# Changing an antibody Fv against a DUF4242 protein

The target is a DUF4242 domain-containing protein from Actinomycetota, possibly a single domain of it: MDLYVIFRRSGWGSQAELAAADARSNAEADKRNDTVRKIRSYLLEEPDGRLGTLCLYQATGPEALLEHAEAADLPCDEAVRISAIDIHRPDPELSAI

The starting Fv, numbered sequentially along each chain: VH: QVQLVQSGAEVKKPGSSVKVSCKASGGSISNAAVSWVRQAPGQGLEWMGWIIAAWGYTNYAQKFQGRVIITADESSNTAYMELNSLKSEDTAVYYCAKSPDLQTGNYIRFDLFYLEIWGQGTMVTVSS VL: DIVLTQTPLSLPVSLGDQASISCRSSQSLLYSGGNNYLHWYLQKPGQSPKLLIYKASNRFSGVPDRFSGSGSGTDFTLKISRVEAEDLGVYFCSQSTLQKAVTFGAGTKLELK

This is the structural model for those sequences.
Amino acid sequence: MDLYVIFRRSGWGSQAELAAADARSNAEADKRNDTVRKIRSYLLEEPDGRLGTLCLYQATGPEALLEHAEAADLPCDEAVRISAIDIHRPDPELSAI
Amino acid sequence: QVQLVQSGAEVKKPGSSVKVSCKASGGSISNAAVSWVRQAPGQGLEWMGWIIAAWGYTNYAQKFQGRVIITADESSNTAYMELNSLKSEDTAVYYCAKSPDLQTGNYIRFDLFYLEIWGQGTMVTVSS
Amino acid sequence: DIVLTQTPLSLPVSLGDQASISCRSSQSLLYSGGNNYLHWYLQKPGQSPKLLIYKASNRFSGVPDRFSGSGSGTDFTLKISRVEAEDLGVYFCSQSTLQKAVTFGAGTKLELK
Repeated sequence: MDLYVIFRRSGWGSQAELAAADARSNAEADKRNDTVRKIRSYLLEEPDGRLGTLCLYQATGPEALLEHAEAADLPCDEAVRISAIDIHRPDPELSAI
Repeated sequence: QVQLVQSGAEVKKPGSSVKVSCKASGGSISNAAVSWVRQAPGQGLEWMGWIIAAWGYTNYAQKFQGRVIITADESSNTAYMELNSLKSEDTAVYYCAKSPDLQTGNYIRFDLFYLEIWGQGTMVTVSS
Repeated sequence: DIVLTQTPLSLPVSLGDQASISCRSSQSLLYSGGNNYLHWYLQKPGQSPKLLIYKASNRFSGVPDRFSGSGSGTDFTLKISRVEAEDLGVYFCSQSTLQKAVTFGAGTKLELK
């Protein structure tokens, strides 16, 4: 599997919408963990007052990302395959959503 | 400049099959979605399905599921649409249409799925 | 499937007129990133369709700036500021993503009075 970053800007109008989407995303990824696995997500509070995400996924390819997004009813605008990682520090502790 | 050139007009009998080709020049089809869209005489546009050859991935409109087969040959830069069990209602012009490239290196753009370049169309007439 | 309703179905004009065509979607086409997945095509008589506007408001290469697209969510408009003879034909709106079936509006025929 390769590592991908996925951008979903201003995708949700409320935390309730995002929580429902996250639940669908997790359930669909668990059904297909041989092709897609969620690593972590960062919540973005956008200037328009909406919520977005920046997500890290393992996937076998772009088709697996698309199949997961379709099954989970998620937007999937852009994905970038990560070629290298340089880890400097762990993330600070923030609220889970 | 990318161009799509389709195979010639066909006359078919009910119950037979047709296979239409769509050859691209000036660019590769491998990283783009190639759609097939038909237009019956005097009617609007009807999407049939698409293929992304590099991903080995196809999607078919529910109406055509089980009757349509969309394939691609990357070495000849050609997409194909085969429609089986033809009926008189299948008389139409059949278009192929190509999206922009969805993948460039490590970047994948799923938001670029629109029908950027169209073939000239292939008339398929189904009559007894 | 997502239904697109175009109005009017026929639009008679004189050359130099403004023209406005509406497309209404049964579901929101506004996705993440501010993208509205609504596109406009022109089919001139005897020709294949050609892309005019993509993602609601972006003119395709070579399309004159007298064409403009606007709208968001469920309501979209194509405007022509001054109709020329080469603009005559049938205009289709379409919604498309890789995740759902592609659909088209019924078309609007732009024709001379």

Nothing here is measured in a lab; all structures and effects on binding are computed predictions.

1. What happens when the starting Fv, our first template, takes heavy Trp55→Phe and heavy Phe113→Tyr? Result: the design comes out behind in the prediction. In CDR-H2, Phe55 keeps tryptophan's contact with target Pro62 and adds Leu66, which Tyr113 in CDR-H3 also grazes. Heavy Tyr57 gains a hydrogen bond to target Glu70, but heavy Ile108 leaves target Tyr4, and light Tyr37 loses its hydrogen bond to target Asp77. Those losses may outweigh the gains.

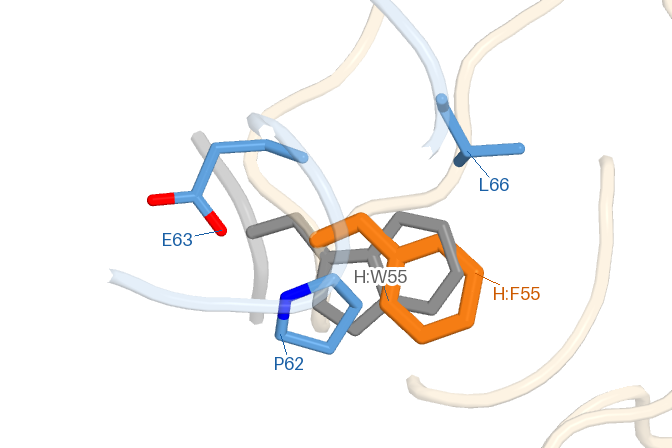
Heavy Trp55→Phe beside target Pro62, Glu63 and Leu66, with the old side chain gray, the new one orange and the target blue. Throughout, dashed lines are the polar contacts of just the one model drawn; the description keeps to bonds found in a majority of the models.

2. How about light Ser32→Met with light Gly33→Lys, in CDR-L1? Result: predicted binding is about the same, so the template stays. Methionine packs more widely but gives up serine's hydrogen bond to target Asp77. Lysine keeps the backbone hydrogen bond to target Arg9 and adds a salt bridge with Glu78. Gain and loss may cancel.

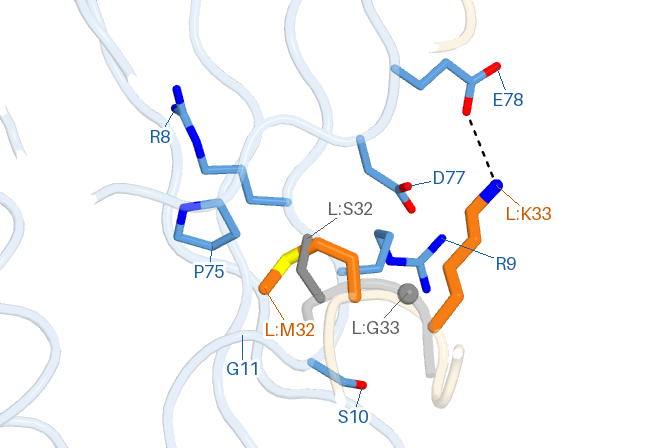
Light Ser32→Met and Gly33→Lys with target Arg8, Arg9, Pro75, Asp77 and Glu78.

3. What does light Gly33→Asp do? Result: it is expected to hurt binding. The backbone bond to target Arg9 disappears, and the new carboxylate sits close to target Asp77, which also loses its bond to light Tyr37. Repulsion between the two acids is the likely cause.

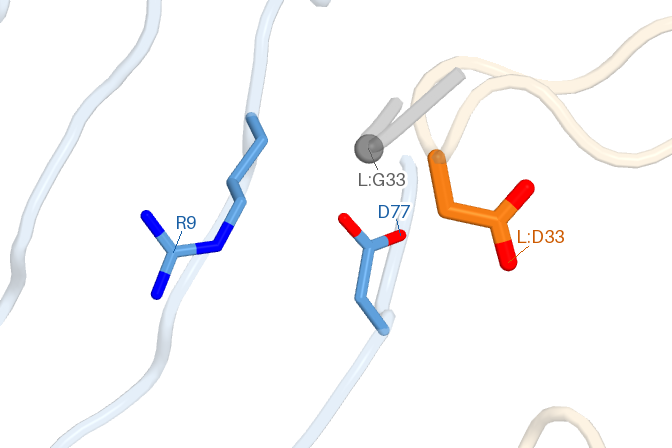
Light Gly33→Asp near target Arg9 and Asp77.

4. And heavy Tyr107→Gly, in CDR-H3? Result: the change is predicted to diminish binding. Tyrosine rests against Val80 on a target strand, whereas glycine only brushes Ala79. As in design 1, heavy Tyr57 gains a bond to target Glu70 and light Tyr37 loses one to Asp77. Removing the ring probably costs packing and loosens the loop.

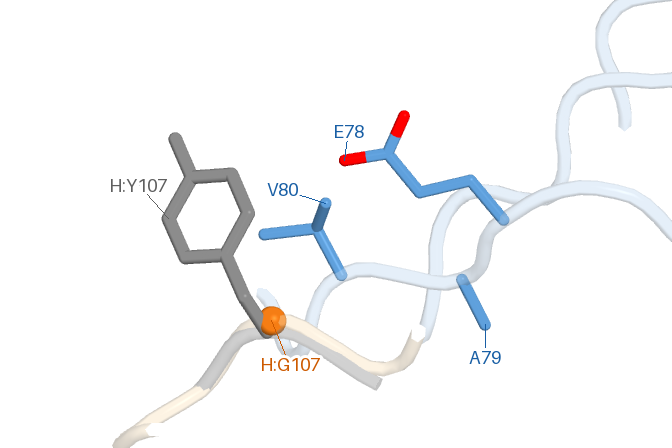
Heavy Tyr107→Gly alongside target Glu78, Ala79 and Val80.

5. Next door, what is the effect of heavy Ile108→His? Result: this design is far less likely to bind, by the model. Isoleucine nestles among target Tyr4, Pro62 and Ala79 and pairs its backbone with Ala79. With histidine, no reliable binding arrangement emerges. A flat, polar ring presumably fits badly in this largely nonpolar spot.

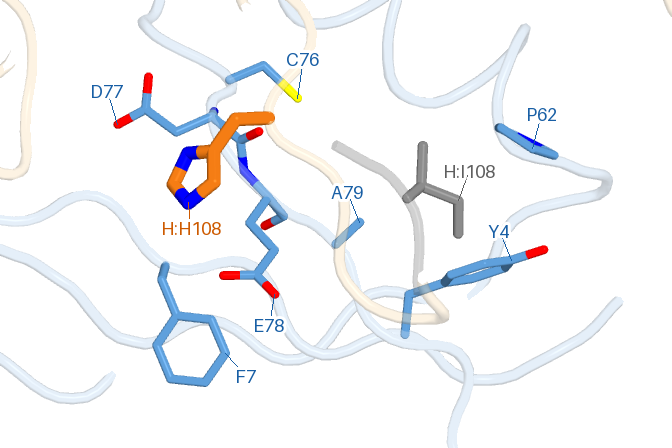
Heavy Ile108→His, laid onto the template's pose, among target Tyr4, Pro62 and Ala79.

6. How does heavy Tyr57→Lys fare in CDR-H2? Result: predicted binding is stronger, and this becomes the template. Tyrosine lies along a target helix, against Glu63, Leu66 and Glu67. Lysine still touches Leu66 and forms a salt bridge with Glu67. A positive tip on a long hydrocarbon stem seems better suited to this acidic face.

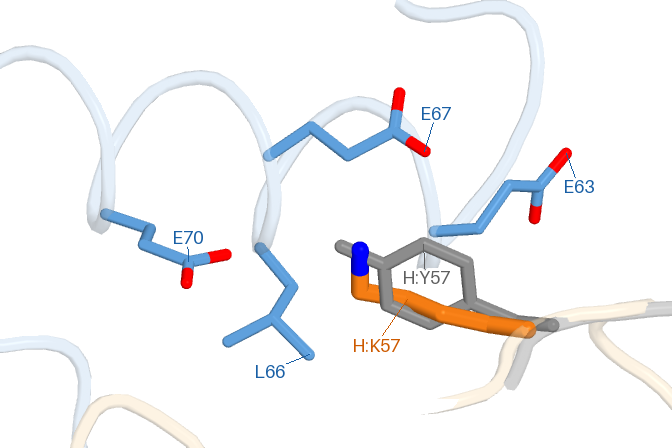
Heavy Tyr57→Lys facing target Glu63, Leu66, Glu67 and Glu70.

7. What comes of heavy Phe110→Tyr, in CDR-H3? Result: the design comes out ahead in the prediction and takes over as template. The ring keeps its contacts with target Leu66, Cys76, Asp77 and Glu78, and the backbone still bonds to Asp77. It now also reaches target Pro62, hydrogen-bonding to its backbone, while light Ser32 picks up contact with target Arg8. The added hydroxyl likely helps by finding a partner without sacrificing packing.

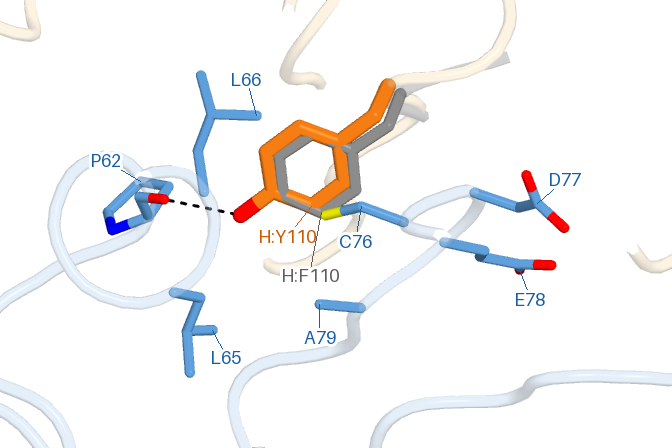
Heavy Phe110→Tyr among target Pro62, Leu66, Cys76 and Asp77.

8. What if heavy Tyr107→Pro and heavy Asp111→Leu come together? Result: predicted binding is much weaker. In the template, Tyr107 covers target Val80 and Asp111 pairs its backbone with target Asp77; the new design cannot be placed with confidence. Proline might distort the loop where it follows the target strand, but the two changes cannot be separated.

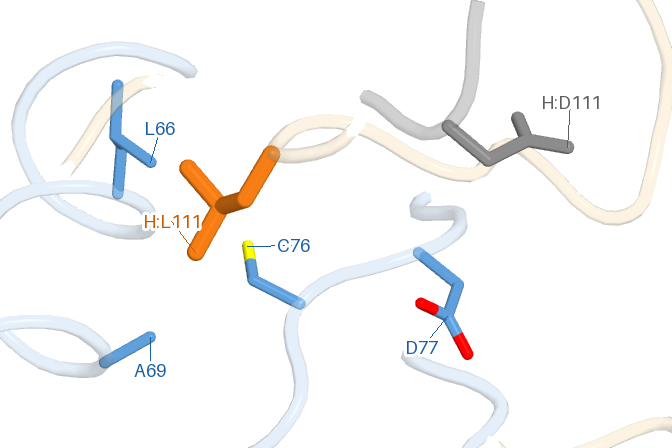
Heavy Asp111→Leu, laid onto the template's pose, near target Leu66, Cys76 and Asp77.

9. What about heavy Asp111→Asn? Result: the prediction hardly moves, and the template stands. Asparagine retains the backbone bond to target Asp77 but no longer packs against it. Simply removing the negative charge appears to buy little here.

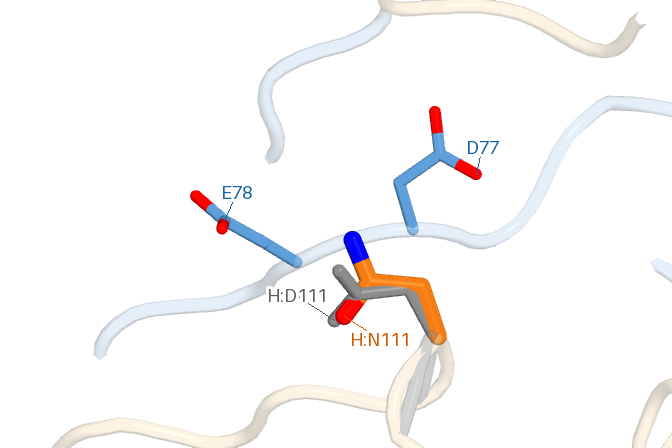
Heavy Asp111→Asn beside target Asp77 and Glu78.

10. How does light Gly33→Trp turn out? Result: it is expected neither to help nor to hurt, and is not kept. Tryptophan preserves the backbone bond to target Arg9, adds a hydrogen bond to the backbone of Phe7, and lies against Phe7, Arg9 and Asp77. Light Tyr31 and Asn35 also gain contacts, with target Pro75 and Asp77 respectively. The contacts do not explain why no benefit follows.

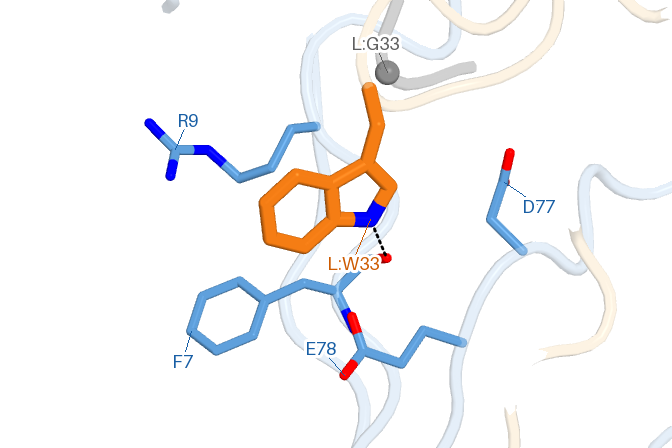
Light Gly33→Trp with target Phe7, Arg9 and Asp77.

11. What follows from heavy Trp50→Tyr plus heavy Asp111→His? Result: the pair is predicted to boost binding, and both enter the template. In CDR-H2, Tyr50 skims target Leu66, as tryptophan does, and now Glu70 too. His111 holds the backbone bond to target Asp77, and heavy Lys57 gains a second salt bridge, with target Glu70. That bridge may account for the gain, though neither change can be credited alone.

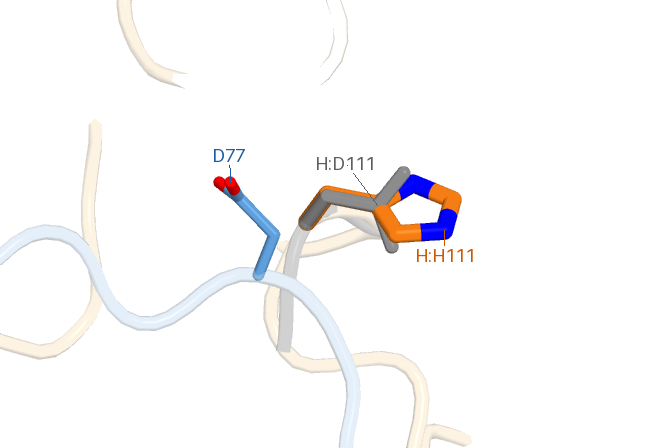
Heavy Asp111→His next to target Asp77.

12. Does heavy Tyr107→Phe make a difference? Result: the design draws level in the prediction, so tyrosine stays. Both rings sit on target Val80. Taken with the glycine in design 4, this suggests that the ring matters and the hydroxyl is dispensable.

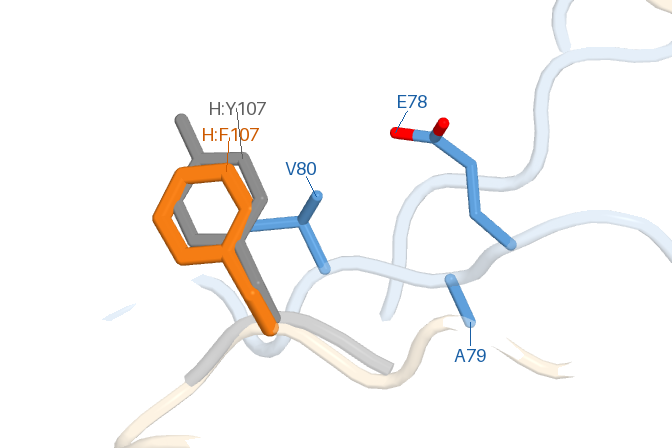
Heavy Tyr107→Phe beside target Ala79 and Val80.

13. What does light Gln99→Leu bring to CDR-L3? Result: binding is about as likely as before, by the model, and glutamine remains. Both side chains touch target Leu66 and Glu70. Leucine trades a hydrogen bond to the backbone of target Leu74 for packing against Ala69 and Cys76, apparently an even exchange.

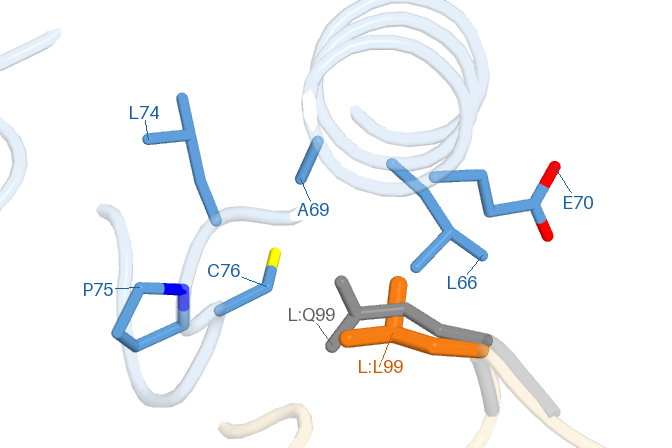
Light Gln99→Leu among target Leu66, Ala69, Glu70, Leu74 and Cys76.

14. How does heavy Trp55→Phe behave on its own? Result: predicted binding is essentially unchanged, as is the template. The smaller ring loses target Glu63 but keeps Pro62. This hints that design 1 suffers from heavy Phe113→Tyr or from the combination, although the template has since changed.

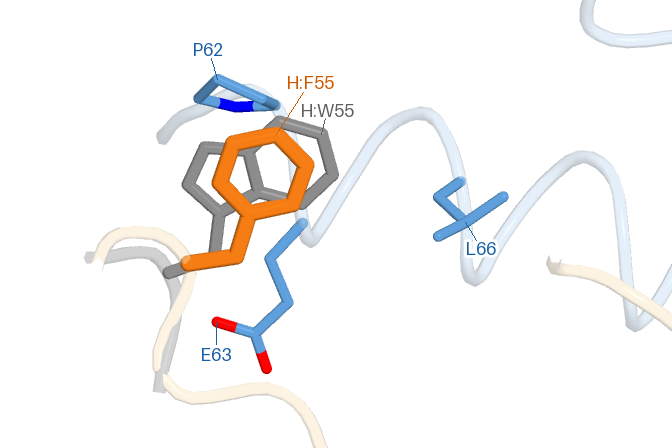
Heavy Trp55→Phe near target Pro62, Glu63 and Leu66.

15. What happens with heavy Arg109→Lys and light Ser32→Arg? Result: the pair is expected to hurt binding and is dropped. In CDR-H3, Lys109 packs against target Glu78, which the original arginine only grazes. Light Arg32 forms a salt bridge with target Glu17 and a hydrogen bond to the backbone of Gly11, but loses serine's contact with Arg8 and bond to Asp77. Light Gly33 also lets go of target Arg9. Disturbing CDR-L1 may cost more than the bridge returns, though neither change is tested alone.

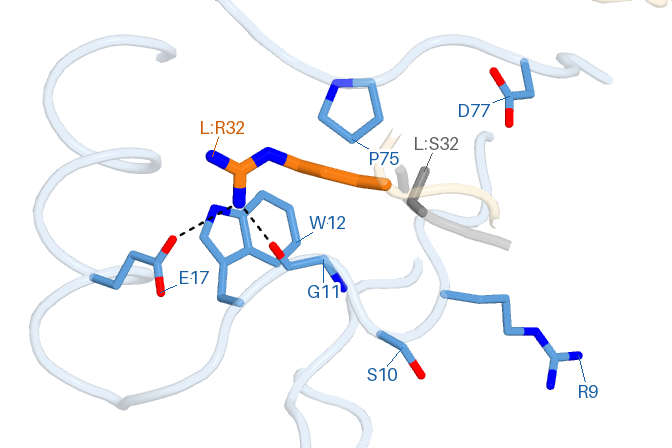
Light Ser32→Arg with target Arg9, Gly11, Glu17, Pro75 and Asp77.

The best overall is design 11, carrying heavy Trp50→Tyr, Tyr57→Lys, Phe110→Tyr and Asp111→His. It comes out far ahead of the start in the prediction, with a confidently modelled interface.

Its sequence: VH: QVQLVQSGAEVKKPGSSVKVSCKASGGSISNAAVSWVRQAPGQGLEWMGYIIAAWGKTNYAQKFQGRVIITADESSNTAYMELNSLKSEDTAVYYCAKSPDLQTGNYIRYHLFYLEIWGQGTMVTVSS VL: DIVLTQTPLSLPVSLGDQASISCRSSQSLLYSGGNNYLHWYLQKPGQSPKLLIYKASNRFSGVPDRFSGSGSGTDFTLKISRVEAEDLGVYFCSQSTLQKAVTFGAGTKLELK

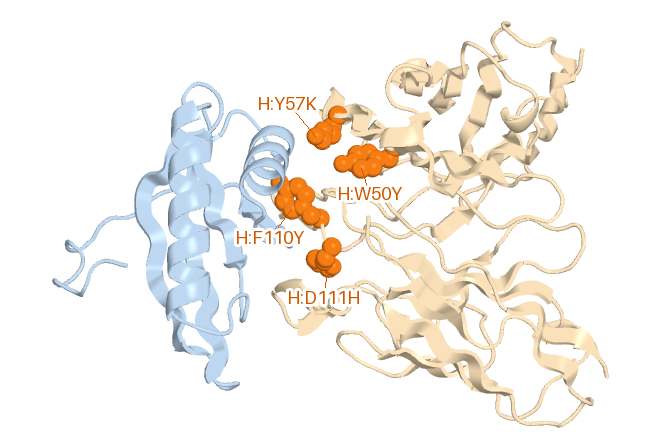
The final complex, with the target pale blue, the binder pale orange and side chains that differ from the start as orange spheres.

So what does this target want? The predictions favor a CDR-H3 that runs along target Asp77 to Arg81, held by backbone hydrogen bonds from heavy 106, 108, 110 and 111. They favor an aromatic ring at heavy 107 over target Val80, nonpolar isoleucine at heavy 108, and tyrosine at heavy 110 to reach the backbone of target Pro62.

On the target helix, they favor lysine at heavy 57 for Glu67 and Glu70, ideally accompanied by the heavy Tyr50 and His111 pair. Either tryptophan or phenylalanine serves at heavy 55, and either glutamine or leucine at light 99. Light Ser32 and Tyr37 hydrogen-bond to target Asp77, light Gly33 holds the backbone of Arg9, and light Lys100 pairs with Asp73.

The predictions argue against an acid at light 33, glycine at heavy 107, histidine at heavy 108, and heavy Pro107 combined with Leu111. Every design that loses the light Tyr37 or light 33 hydrogen bond is predicted to bind more weakly, even when it adds contacts elsewhere.